User: The target is ribosomal silencing factor RsfS from Bacteriovoracales: MANEFVVKEVNKIFKQEDDQTKKMALAAAWIVANYKGINIKIYDVSESSSLCDYNIIATAQNTTQAKTMIDEIQYNLKQHGAKVLSLEGVSDGEWILLDCGDVIVHVFQELSRDIFDLDELWSGYPQVEIPQEYYFEHPETQATPKSDSTDNYF

The starting design is a 90-residue minibinder: GVSLEDLRAETLAEFKAVFERLDREHGGRVTLEEVRAEYEKLEPELLAKVGGSRRLRYVYLIAFHHVMRKVEKEIERREARRAAGEDDDD

Here is the predicted structure of the unmutated complex.
């Protein structure tokens, strides 16, 4: 079920000397980038929010891609000690929210991201820089074309 | 349950009504701090409707943000008009 390449690359992120919660956010961003998510942002809200420390927002090109990203993120963060408190929006795929406590991941379809406008909510907060290499093409990223597994419609 | 669209519309309508009421009570001279304080009193009632849903909580937060920005611009517009010697919008 889990992508072995993704597990290995995420493990490298968690081996870095950094705050554990920030590594969770960076791992989520890496996974989204690996599955061709776009406009990936990590907002550091730790100084002013009681909800979490980081919000990761990204756009997926379709609902199958969004579900795949969320599945891989959930699996990999759990392997590194995260507790999944809730998962919302999987059925519609328009805005999937994965709540891991100190890190919350939002995967949107493009139109829904514009409608709900959460980027504006956090526009005044610092962003964590996402390493450019997260966007580099990897031969392993094409192993699982999940676009057809939406169990479509109804 | 409460839909995302319904919560957004209800939250915007509630905040607008509160601003209009406060503004009347203050003779068109309500301050941003007075509006913010009143909106914060509404938060428990509105959050009670979200039932633990994080998406609904964020819909509330962005609606609040948008309303506060609009109210702030309106108050700034009125203060600029008064400083320029123009009549108030009584």

How does it sit on the target?

Advisor: All structures and outcomes here come from computation, with nothing measured experimentally. The binder lays its third helix across the target's strands and neighboring helical residues. Binder S53, R54 and R55 meet an acidic patch formed by target E88, D92 and D99. Binder Y58 and V59, with L4 from the first helix, cover a hydrophobic surface around target W95, L97 and F116. Farther along, binder L61, I62, H65 and H66 face target D117, E120 and L121.

User: The first trial is Y58A. This binder tyrosine rests against target W95, L97, H106, L118 and W122. What happens?

Advisor: Predicted binding is essentially unchanged, and the starting design stays. Alanine reaches only target W95 and L118. The contacts do not explain why losing the ring costs so little.

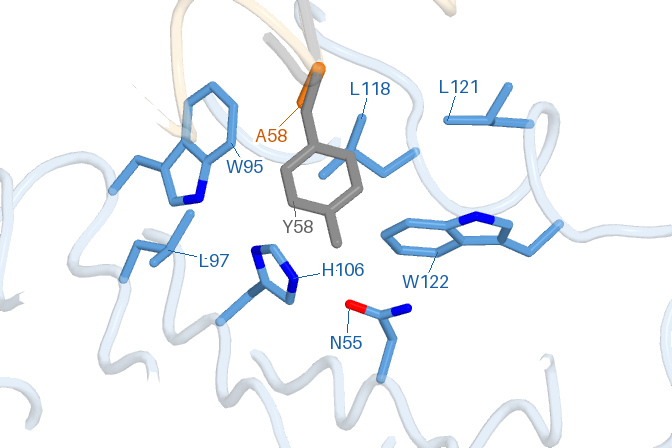
Y58A near target W95, L97, H106, L118 and W122, with the old side chain gray, the new one orange and target residues blue. Each close-up shows one of several predicted models, with close polar atoms joined by dashes; the text goes by what most predictions agree on, which may be fewer bonds.

User: What about L4W/S53Y? Binder L4 touches target W95 and F116, while S53, in a loop, hydrogen-bonds to target E88.

Advisor: The pair comes out behind in the prediction and is dropped. Tryptophan touches only F116, and tyrosine merely grazes E88. Either larger side chain may fit poorly.

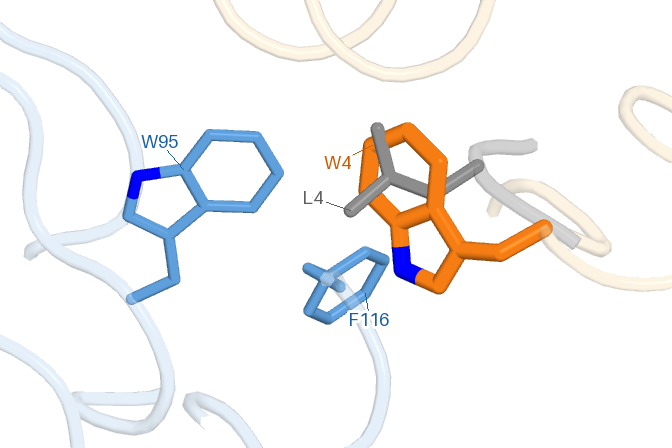
L4W beside target W95 and F116.

User: And H66Y? The histidine lies against target D117 and hydrogen-bonds to it.

Advisor: The prediction is about level, so H66 stays. Tyrosine makes no lasting contact with the target, which suggests that the bond to D117 is dispensable.

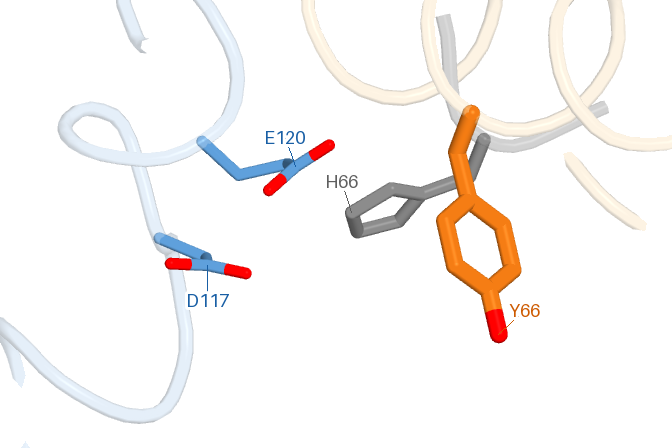
H66Y with target D117 and E120.

User: Binder R55 forms salt bridges with target E88 and D92, lies along W95 and L97, and makes backbone-mediated hydrogen bonds with E88 and W95. What does R55F do?

Advisor: Predicted binding is sharply reduced, and R55 is retained. The variant cannot be placed reliably on the target. Phenylalanine has neither a positive charge nor side-chain hydrogen-bond donors, so it probably cannot satisfy the acidic patch.

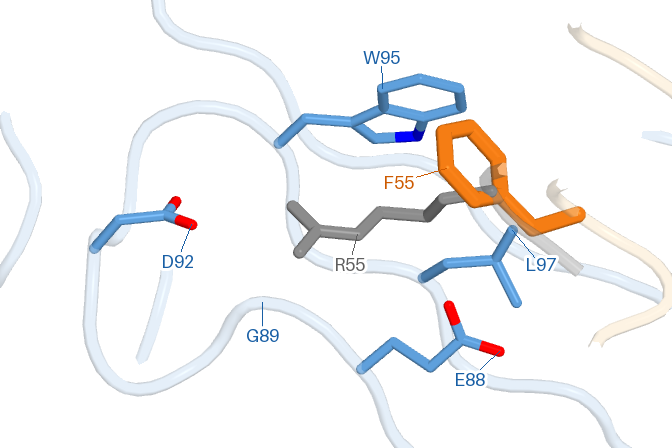
R55F laid onto the earlier design's pose, near target E88, D92, W95 and L97.

User: R55E/I62L changes that same arginine along with binder I62, which touches target D117, E120 and L121. How does it fare?

Advisor: It comes out far behind in the prediction and is discarded. No dependable binding arrangement emerges. Glutamate facing target E88 and D92 is a likely source of repulsion, though the leucine's part is not isolated.

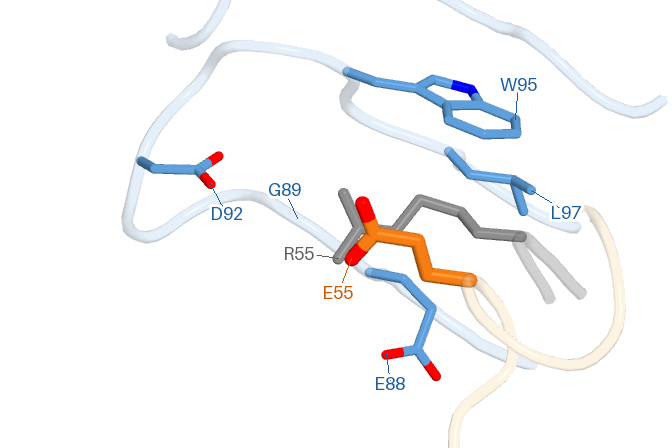
R55E with target E88, D92, W95 and L97.

User: What of R8Y, in the first helix, where the arginine only brushes target I115?

Advisor: The modelled interface holds about steady, and R8 stays. Tyrosine finds no consistent partner, so this position seems to contribute little in this design.

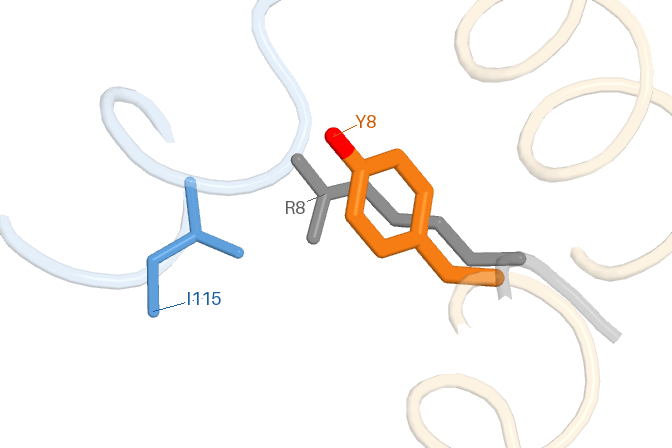
R8Y near target I115.

User: L4V shortens the binder leucine that touches target W95 and F116. What is the result?

Advisor: Predicted binding is improved, making this the best design so far. Valine keeps the hydrophobic contact with F116 but loses W95, so the contacts offer no clear reason for the gain.

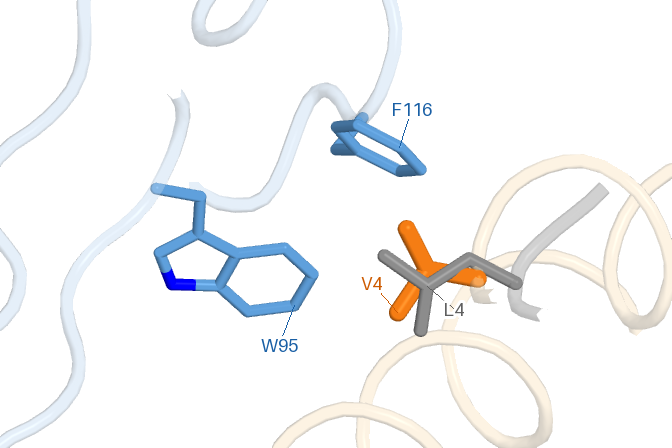
L4V beside target W95 and F116.

User: Next is L61E/R69K, in the third helix. Binder L61 leans on target L121, and R69 forms a salt bridge with target E120.

Advisor: This comes out ahead in the prediction, and both changes join V4 in the best design so far. E61 still touches L121, and K69 keeps the salt bridge. Glutamate might suit a partly exposed edge, but the contacts are alike and neither change can be credited alone.

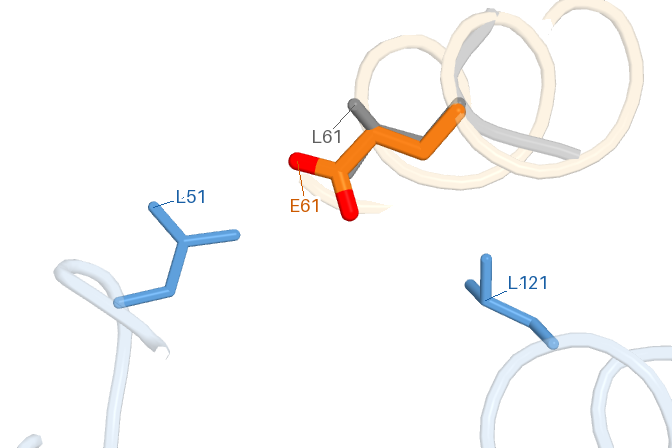
L61E with target L51 and L121.

User: How about E61L/K69E, at those same contacts with target L121 and E120?

Advisor: The modelled interface deteriorates, so E61 and K69 remain. The restored leucine touches L121, while E69 puts a negative charge near E120. Trading a salt bridge for repulsion is a plausible cause, although the reversal at position 61 may contribute.

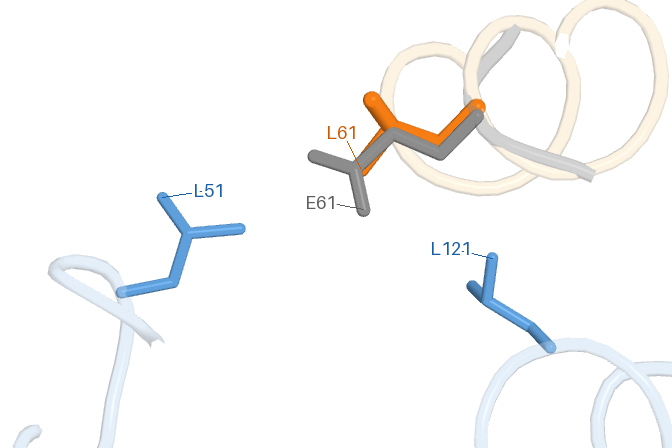
E61L with target L51 and L121.

User: What does R54K/I62P do? Binder R54 pairs with target D99, touches L97 and bonds through its backbone to E88. Binder I62 now contacts target D117, L118, E120 and L121.

Advisor: Predicted binding is greatly reduced, and neither change is kept. The binder's placement becomes uncertain. Lysine preserves the charge, whereas proline interrupts a helix's backbone hydrogen bonds, making it the likelier cause.

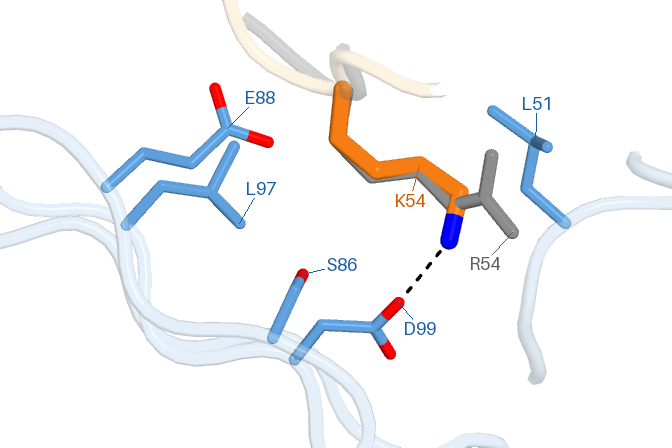
R54K near target E88, L97 and D99.

User: And Y58T/E61R? Binder Y58 now adds target L51, I104 and a hydrogen bond with N55 to its earlier contacts, and E61 touches target L121.

Advisor: The pair falls far behind in the prediction and is set aside. Threonine reaches only W95 and L118, and R61 scarcely meets L121. Binder R54 gains target I104, while binder I62 loses target L118. Since alanine was tolerated at 58, losing the ring is an incomplete explanation. Threonine's poor helix-forming tendency or the charge reversal at 61 may matter.

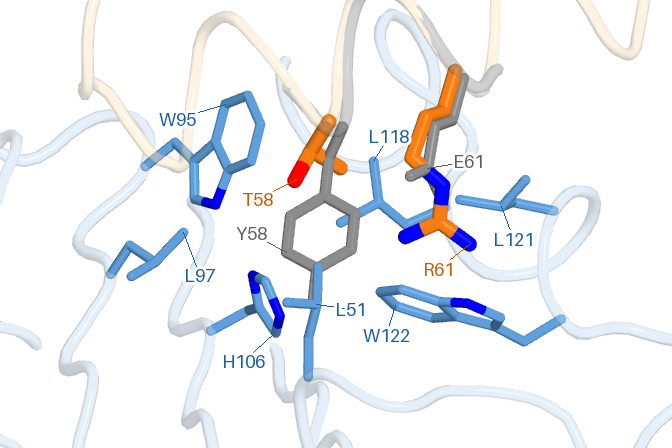
Y58T/E61R among target L51, W95, L118, L121 and W122.

User: What about R57L/I62A? Binder R57 grazes target L51, and I62 lies against target D117, L118, E120 and L121.

Advisor: The modelled interface improves, and both changes enter the best design so far. L57 settles against L51, while A62 touches only L121. Binder V4 gains target W95, binder R8 and H65 hydrogen-bond to the target backbone at I115 and E120 respectively, and binder H66 loses D117. Leucine probably suits its hydrophobic neighbor, and alanine may let the helices seat differently, but their shares cannot be separated.

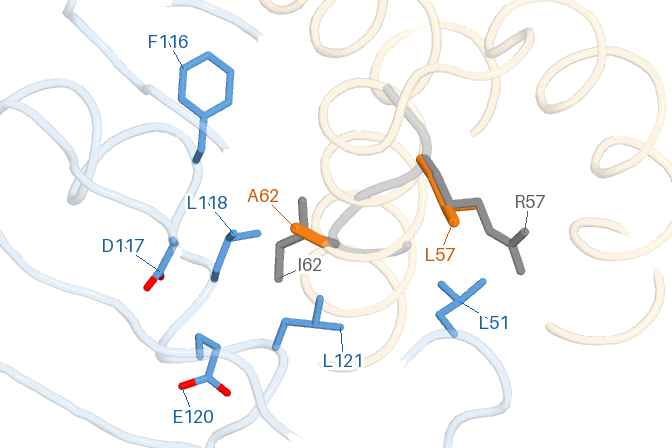
R57L/I62A with target L51, D117, L118, E120 and L121.

User: R54K/R55K replaces both arginines facing target E88, D92 and D99. What follows?

Advisor: Predicted binding is about the same, so the arginines stay. The lysines keep the backbone hydrogen bonds and packing, and K54 still pairs with D99. K55 lacks the salt bridges to E88 and D92, and binder V4 loses target W95. Long, positive side chains appear sufficient even without those bridges.

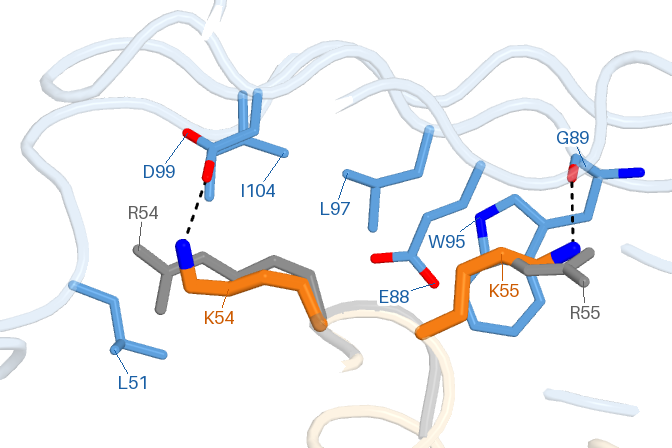
R54K/R55K near target E88, W95, L97 and D99.

User: How does V4F/R54W fare? Binder V4 touches target W95 and F116, and R54 engages target E88, L97 and D99.

Advisor: The modelled interface deteriorates severely, and the pair is rejected. There is no trustworthy pose to inspect. Tryptophan cannot replace the salt bridge to D99, and either ring could crowd the interface.

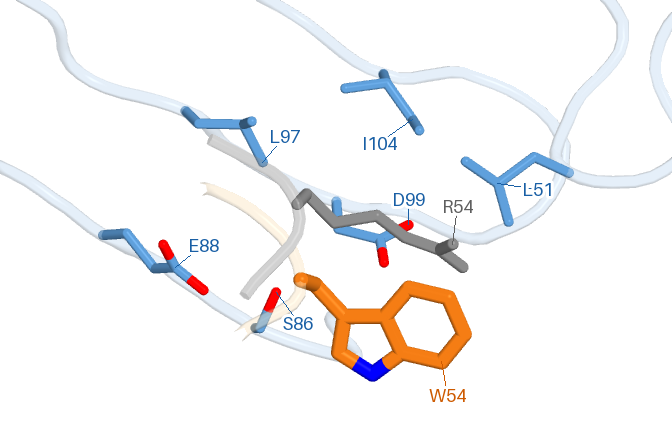
R54W near target E88, L97 and D99.

User: And S53D/A62L? Binder S53 hydrogen-bonds to target E88, and A62 touches target L121.

Advisor: It lands far behind in the prediction, so S53 and A62 remain. D53 presses a like charge against E88, binder R54 and R55 lose their backbone bonds to it, and R55 loses that salt bridge too. L62 contacts target F116 and D117 instead of L121. Repulsion probably disrupts the E88 network, though the bulkier leucine may also shift the helix.

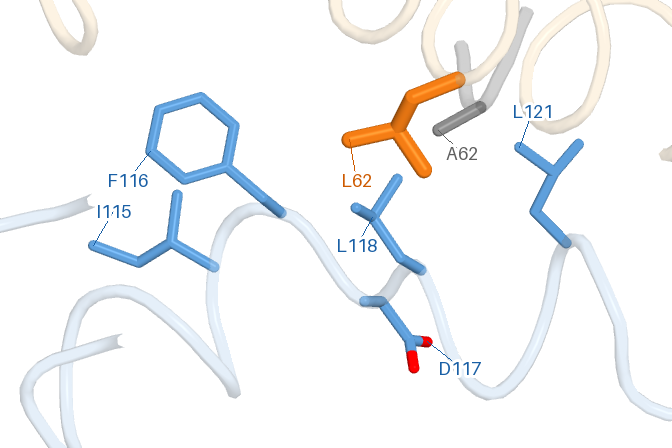
A62L with target F116, D117 and L121.

User: V4L puts leucine back where valine touches target W95 and F116. What does that do?

Advisor: Predicted binding is effectively unchanged, and V4 stays. Leucine touches the same residues, while binder R8 loses its packing against target I115. Valine's earlier advantage seems to depend on the surrounding design.

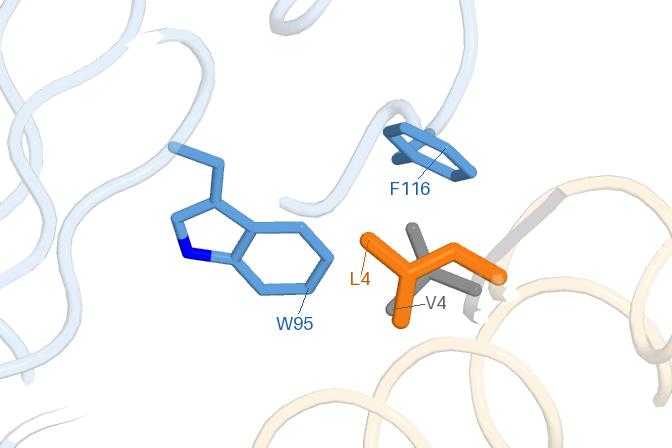
V4L beside target W95 and F116.

User: Which design is best overall?

Advisor: The one carrying L4V/R57L/L61E/I62A/R69K comes out far ahead of the start in the prediction, with a confidently modelled interface. Its sequence is: GVSVEDLRAETLAEFKAVFERLDREHGGRVTLEEVRAEYEKLEPELLAKVGGSRRLLYVYEAAFHHVMKKVEKEIERREARRAAGEDDDD

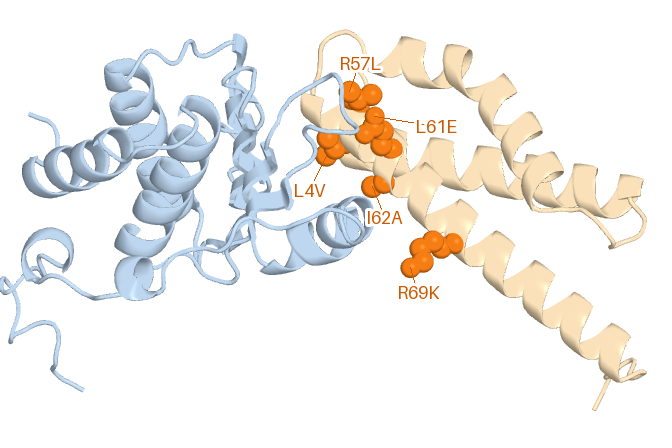
The final complex, with the target pale blue, the binder pale orange and side chains that differ from the start as orange spheres.

User: What does this target want from a binder?

Advisor: The predictions favor long, positive side chains at binder 54 and 55, arginine or lysine, facing the acidic patch, with serine at 53 bonding to target E88. Hydrophobic residues cover the adjoining surface: valine or leucine at binder 4 and valine at 59 against target W95 and F116, and leucine at binder 57 against target L51. Binder Y58 spans this surface, although alanine was tolerated there in the starting design.

Near target L121 and E120, the favored binder combination is glutamate at 61, a small residue at 62, H65 for hydrogen bonding and a positive residue at 69. The preferences at 57, 61, 62 and 69 all rest on paired changes.

The predictions most clearly disfavor phenylalanine at binder 55. Paired trials also argue against acidic residues at 53, 55 or 69, large aromatics at 4, 53 or 54, threonine at 58 together with arginine at 61, and proline or leucine at 62.